Nanobody variants against Aquifex aeolicus RNA 2',3'-cyclic phosphodiesterase

The site on Aquifex aeolicus RNA 2',3'-cyclic phosphodiesterase posed a problem of mixed chemistry. Arginines and lysines, which are costly to bury without partners, lay alongside hydrophobic side chains and exposed backbone. Every structure and outcome here reflects a computational prediction of the interface, not a laboratory measurement.

Target sequence: MKVVRAFVGFFTSKSINEVAERIKKEVDLKIMGKWVEPQNVHMTLQFLGDITEAQAIEVIKNLQEISKKNIPFRIKYKGLGVFPDVKRPRVLWIGVSEGANKLTNLAKEVARLNAKKGIIPKNSKNFVPHVTICRIKSYDRKTLNELLRKYRTVEFGEDEVNKIALISSTLTSVGPIYTVVEEFYLGG

Starting nanobody: QVQLVESGGGMVQPGGSLRLSCAASGVTFSYWDMSWVRRAPGKGPEWVSTIDPSGDYTHYADSVKGRFTISRDNAKNTLYLQMNSLKPEDTALYYCARDMQEFGFGTKYDHWGQGTQVTVSS

A model of the two together, with the target as the first chain:
Amino acid sequence: MKVVRAFVGFFTSKSINEVAERIKKEVDLKIMGKWVEPQNVHMTLQFLGDITEAQAIEVIKNLQEISKKNIPFRIKYKGLGVFPDVKRPRVLWIGVSEGANKLTNLAKEVARLNAKKGIIPKNSKNFVPHVTICRIKSYDRKTLNELLRKYRTVEFGEDEVNKIALISSTLTSVGPIYTVVEEFYLGG
Amino acid sequence: QVQLVESGGGMVQPGGSLRLSCAASGVTFSYWDMSWVRRAPGKGPEWVSTIDPSGDYTHYADSVKGRFTISRDNAKNTLYLQMNSLKPEDTALYYCARDMQEFGFGTKYDHWGQGTQVTVSS
């Protein structure tokens, strides 16, 4: 049975897609890893994992319904964080200040409708709006701590969340390739 | 259905070595971060090591750095843990787990194996 790796989300605008390159330059090899290229910078609302073509069709129907019932809204990107925590930093990400609650509600609605069709996320309790900019391989602890402190209150830019998409990914030797399977504009 | 099956545990003297394996099925193995987690008697789970989908990015608990090496063979859908210079405090049930933490989810690991016992004693 044919499956694809997919998520529901959207790509960021130019307001933040260059931040990864700017931060990479600022840390000057003291934080090393896979830094996200501008065209791949995105927000994930629900990671789906492997889904069949039949499941993708159901997700697309649900996204169309969700898009008609939600209007565009503004988000502001603020601060840097790491997952899972500062003692074990594996992922460096940009946070969201304004609009975080609306993103969380949108993600919950996506998860709820997909769950009714048997596409149930394993974990929907602690959605944290974030944009990944680096998968960390190695780091200087002082540099990382100073970076997180420096950017705690910095706003990087903003976006209007005006569409949601089903996006598939293919992992290659040079990184993921993302393909928009289907997208829908909010405000239906 | 995702299945994770650990093997390679056993009894070993302090200073010895073991190599654990975890066979994965029912999943596109190459998509996922994978972790080793251990549970000593009477204690809660303790994270040991994590490896990313490509195998290039590895992370270790301080207690095992320099002694343990995580690896994966995506063609064989297998995760490994090479454990060298074993100590009595490494005695535990070792689990292979699919790691969800890069996504900011509340659940740290969404699938676990049954575990393989490692016992280090003189």

Numbering is sequential along each chain and follows no antibody scheme. All mutations were in the binder, and each mutant was built from the working design, the best variant up to that point.

For p.Val27Phe with p.Trp32Tyr, both in CDR1, predicted binding to the target was higher. Tyr32 kept the tryptophan's packing against target Phe47 and Gly49 and added a hydrogen bond to the backbone of target Asp50. Position 27 only grazed that aspartate before and after, making Tyr32 the likelier contributor, though it was not tested alone. Both mutations were kept.

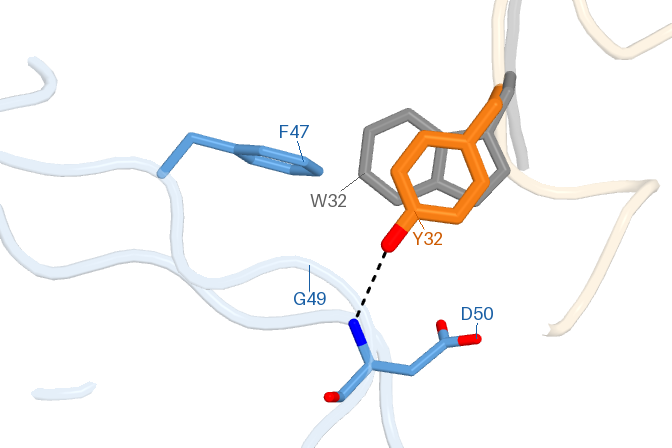
The p.Trp32Tyr site, with the old side chain gray, the new one orange, and target Phe47, Gly49 and Asp50 blue. Here and below, any dashes link polar atoms that lie close in one sampled model; the text goes by what most predictions agree on, which may be fewer bonds.

Taken on its own, p.Thr107Gln in CDR3 appeared neutral for predicted binding. Glutamine hydrogen-bonded to target Lys122, which threonine had hardly reached. Such a bond may do little more than replace one with water. The working design was unchanged.

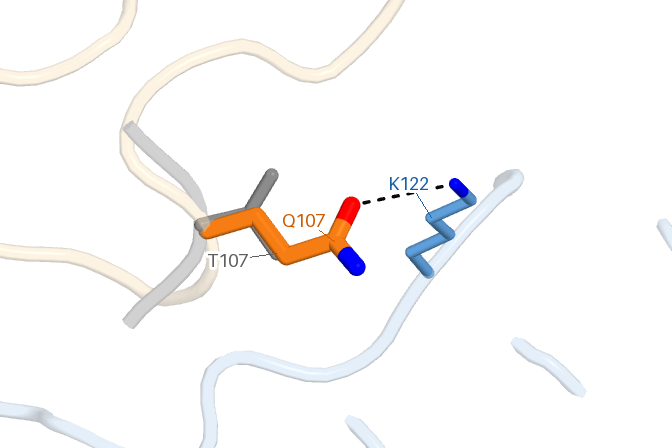
The p.Thr107Gln site beside target Lys122.

Against the working design, p.Tyr32Pro with p.Thr107Glu likely lost on predicted binding. Proline gave up the contacts with target Phe47, Gly49 and Asp50, and the binder docked differently, with Glu107 against target Pro84 and salt-bridged to Arg88. The CDR1 loss plausibly outweighed the new ion pair. Neither mutation was kept.

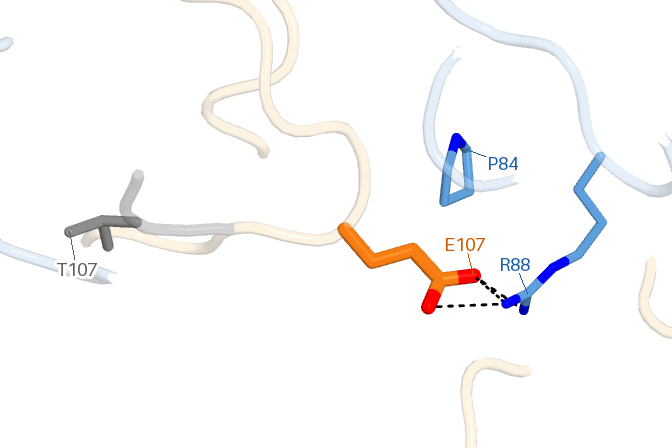
The p.Thr107Glu site near target Pro84 and Arg88, with the old binder laid onto the new pose.

For p.His59Trp in CDR2 with p.Phe103Leu in CDR3, modelled binding was lower. Trp59 preserved histidine's contacts with target Arg90 and the Ile136 backbone, and Leu103 still met target Phe47. Elsewhere, despite some gains, binder Glu102 lost its salt bridge to target Arg135, and binder Tyr57 its bond to the target Lys34 backbone. Either the bulky indole or the missing ring at 103 could have been responsible, and both mutations were dropped.

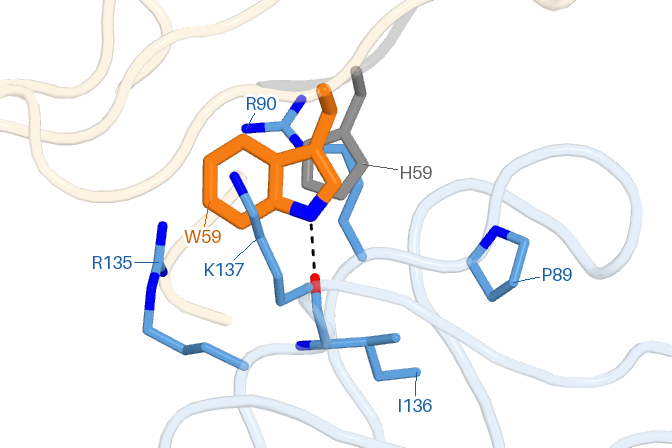
The p.His59Trp site among target Arg90, Arg135 and Ile136.

Taken together, p.His59Tyr and the CDR3 mutation p.Lys108Asp appeared to favor binding in the prediction. Tyr59 made the same contacts as histidine, and position 108 had no stable partner in either form. Binder Tyr57 gained packing against target Ile136, and binder Gln101 a hydrogen bond to target Arg88. The mutated residues' contacts did not explain the gain, although a more negative binder may suit this basic surface. Both were carried forward.

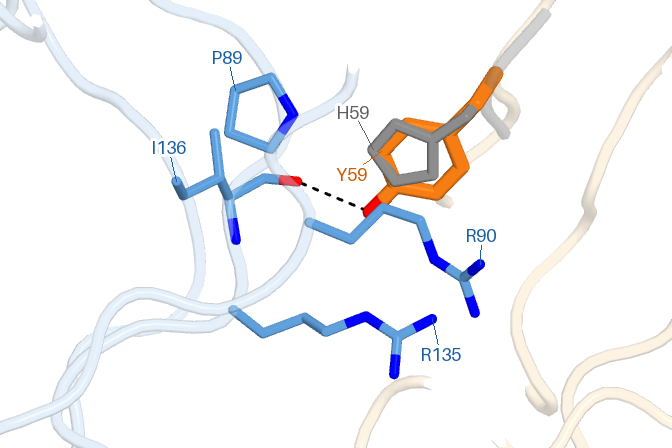
The p.His59Tyr site among target Pro89, Arg90, Arg135 and Ile136.

Against the working design, p.Asp99Asn with p.Asp108Lys, both in CDR3, likely lost heavily on predicted binding. The binder could no longer be placed reliably. Asp99 had formed a salt bridge with target Arg90, which a neutral amide cannot reproduce. Earlier designs had docked with Lys108, suggesting that its return was not the whole cause. The pair was discarded.

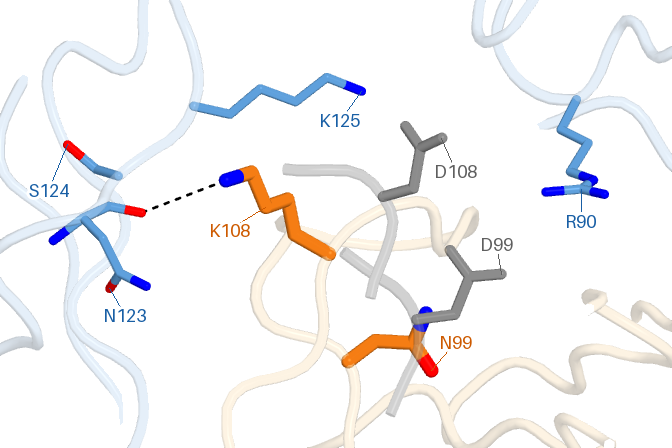
The p.Asp99Asn and p.Asp108Lys sites with target Arg90, Asn123, Ser124 and Lys125.

For p.Gly104His with p.Asp108Lys, computed binding was far lower, again without a dependable docked arrangement. Gly104 in CDR3 had shared a backbone hydrogen bond with target Val128, a close approach that may leave no room for a side chain. Its effect could not be separated from the charge reversal, and neither mutation was retained.

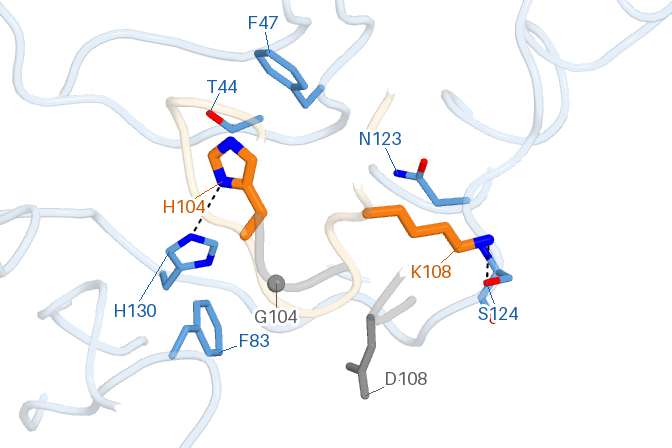
The p.Gly104His and p.Asp108Lys sites with target Thr44, Phe47, Asn123 and His130.

Taken on its own, p.Gln101Leu in CDR3 appeared to disfavor predicted binding. Glutamine had touched target Pro84 and bonded to Arg88, whereas leucine nestled among target Phe83, Pro84, Arg90 and Val91. The wider packing came with the loss of binder Glu102's salt bridge and Gly104's backbone bond, suggesting that leucine displaced the loop. It was set aside.

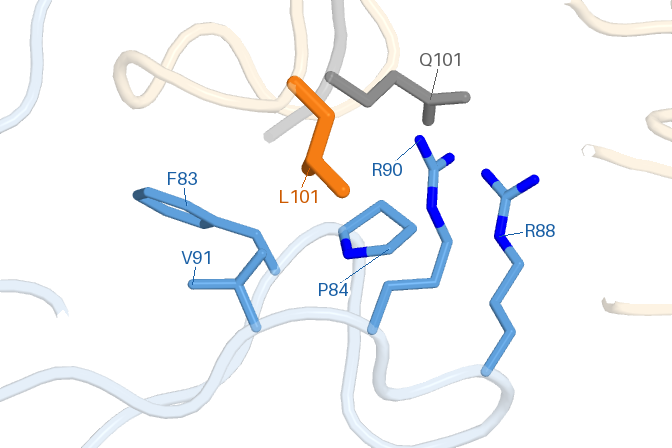
The p.Gln101Leu site among target Phe83, Pro84, Arg88, Arg90 and Val91.

Against the working design, p.Thr50Asp in CDR2 with p.Asp108Lys likely lost by a wide margin on modelled binding. The new aspartate added a salt bridge to threonine's packing against target Arg90, and binder Lys108 met target Asn123, but the whole binder sat differently. An ion pair gained in another pose evidently guaranteed nothing. Both were dropped.

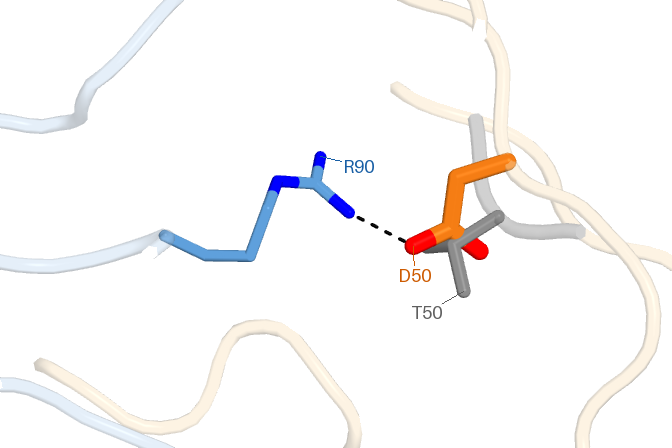
The p.Thr50Asp site beside target Arg90.

For p.Asp33Gln in CDR1 with p.Asp108Lys, predicted binding was much lower, and no credible complex emerged. Asp33 had bridged target Arg90 and Arg135, so neutralizing it probably left both less well compensated, while the lysine added positive charge. The working design stood.

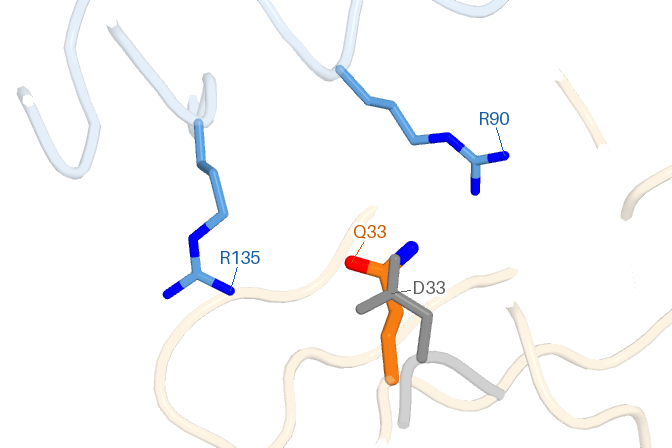
The p.Asp33Gln site with target Arg90 and Arg135.

Taken on its own, p.Gln101Ala appeared to favor computed binding. Alanine stayed against target Pro84 and gave up the hydrogen bond to target Arg88, which now paired with binder Asp108. Binder Thr28 and Tyr32 also gained contacts with target Asp50. Alongside the leucine result, this suggested that a small residue here let the loop settle. Ala101 joined the working design.

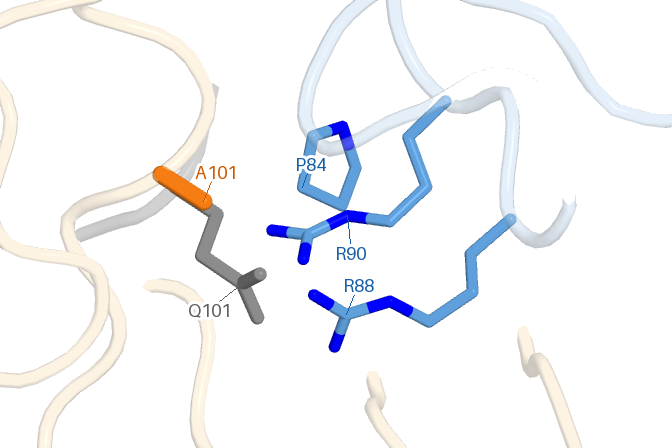
The p.Gln101Ala site near target Pro84, Arg88 and Arg90.

Against the working design, p.Asp56Tyr in CDR2 with p.Phe105Asn in CDR3 likely tied on predicted binding. Tyr56 turned a glancing contact with target Lys137 into packing and a hydrogen bond from its own backbone. Asn105 shed phenylalanine's contacts with target Leu45, Gln46 and Phe127, kept Ser124, and bonded backbone to backbone with target Lys125. Gains and losses may have cancelled, and neither mutation was adopted.

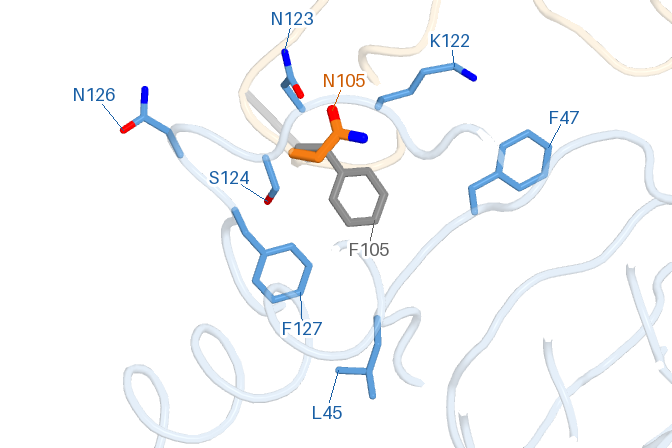
The p.Phe105Asn site among target Leu45, Ser124 and Phe127.

For p.Tyr31Lys in CDR1 with p.Thr50Glu, modelled binding was far lower. Tyr31 had lain against target Val4, Arg5 and Asp50. In an altered pose, Lys31 met target Leu171 instead, while Glu50 bridged target Arg90 and Arg135. Lost aromatic packing and crowding of acids around the arginines were both plausible causes. The pair was discarded.

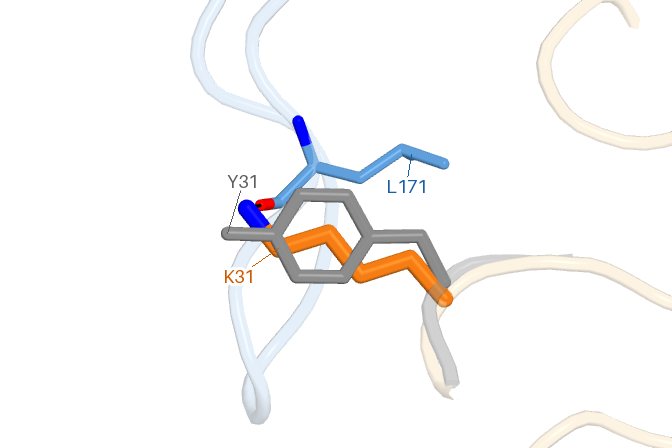
The p.Tyr31Lys site near target Leu171, with the old binder laid onto the new pose.

Taken together, p.Phe103Tyr and p.Phe105Trp appeared to favor predicted binding. Tyr103 kept a ring against target Phe47. Trp105 retained contact with target Phe127, reached the target's helical Ala107, Lys108 and Ala111, and hydrogen-bonded to its Leu45 backbone. Indole offers a broader surface and an NH donor, which may explain the gain, though neither mutation was isolated. Both were kept.

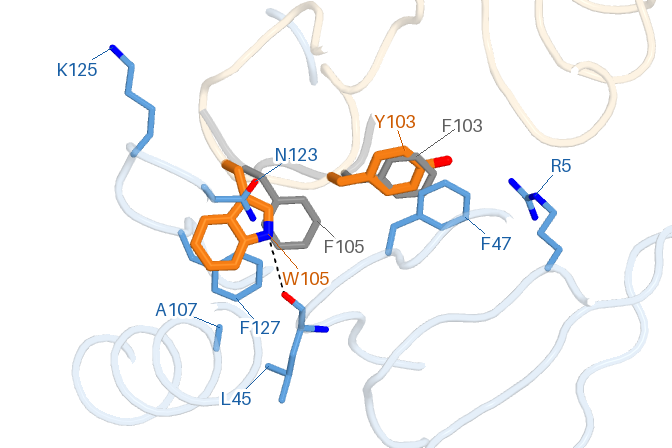
The p.Phe103Tyr and p.Phe105Trp sites with target Leu45, Phe47, Ala107 and Phe127.

Against the working design, p.Thr50Tyr with p.Tyr59Asp likely lost heavily on computed binding. Tyr50 still leaned on target Arg90, but Asp59 abandoned that arginine and the target Ile136 backbone, merely brushing Arg88. Binder Tyr31, Tyr32 and Tyr57 each lost a contact too. Aspartate was perhaps too short, and the new tyrosine too bulky. Neither was retained.

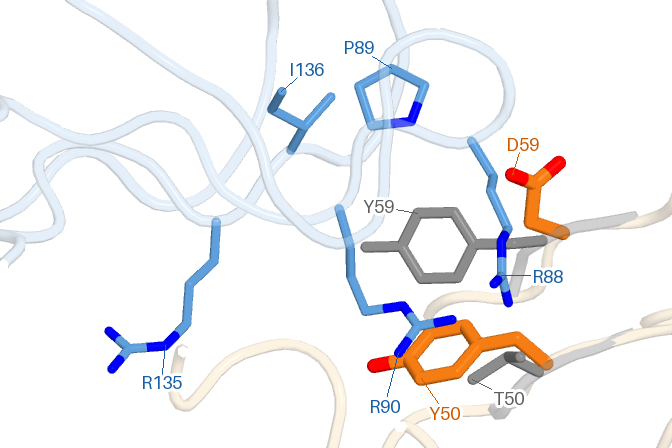
The p.Thr50Tyr and p.Tyr59Asp sites with target Arg88, Arg90 and Ile136.

For p.Tyr57Asn in CDR2 with p.Glu102Thr in CDR3, predicted binding held steady. Asn57 packed less widely and bonded to the target backbone at Ile136 instead of Lys34. Thr102 traded the salt bridge with target Arg135 for packing against Phe83 and Arg90. Binder Asp52, Ser54 and Asp56 gathered around target Lys34, possibly compensating. The working design was unchanged.

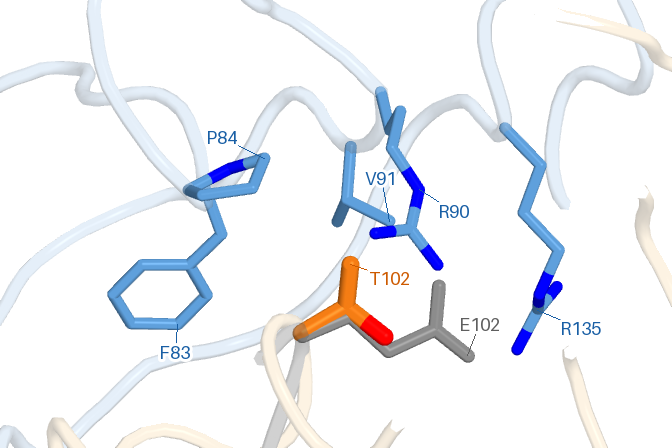
The p.Glu102Thr site among target Phe83, Arg90, Val91 and Arg135.

The best design overall carried p.Val27Phe, p.Trp32Tyr, p.His59Tyr, p.Gln101Ala, p.Phe103Tyr, p.Phe105Trp and p.Lys108Asp. Its interface was modelled with confidence, and its predicted binding ranked far above that of the start.

Final sequence: QVQLVESGGGMVQPGGSLRLSCAASGFTFSYYDMSWVRRAPGKGPEWVSTIDPSGDYTYYADSVKGRFTISRDNAKNTLYLQMNSLKPEDTALYYCARDMAEYGWGTDYDHWGQGTQVTVSS

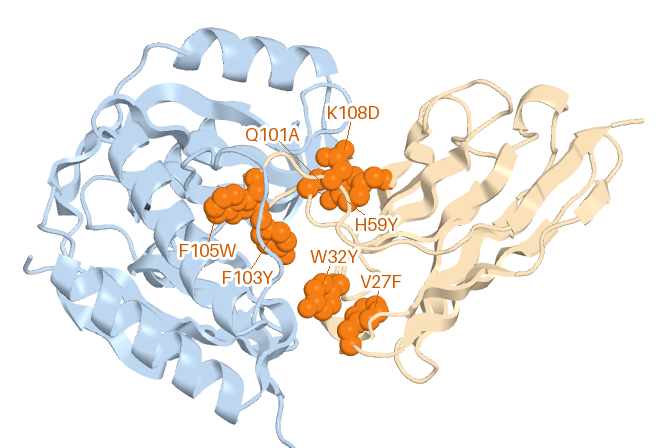
The whole final complex, with the target pale blue, the binder pale orange, and side chains that differ from the start as orange spheres.

The predictions favored a binder that met the target's arginines with well-placed acids: Asp33 against Arg90 and Arg135, Asp99 against Arg90, and Asp108 against Arg88. Around these they favored aromatic residues, with binder Tyr31 along the target's N-terminal strand, Tyr32 and Tyr103 on target Phe47, Tyr59 on target Arg90, and Trp105 reaching the helix. Small side chains suited binder positions 50, 101 and 104, which held threonine, alanine and glycine. Binder positions 56, 57, 102 and 107 looked more forgiving, and 105 accepted asparagine in one pairing.

The predictions argued directly against leucine at binder position 101. On the weaker evidence of paired mutations, they also argued against neutralizing Asp33 or Asp99, restoring Lys108, putting an acid or a ring at 50, enlarging Gly104, or removing the rings at 31, 32, 59 and 103. New contacts were a poor trade when they came with a changed pose or the loss of the CDR3 backbone bond to target Val128.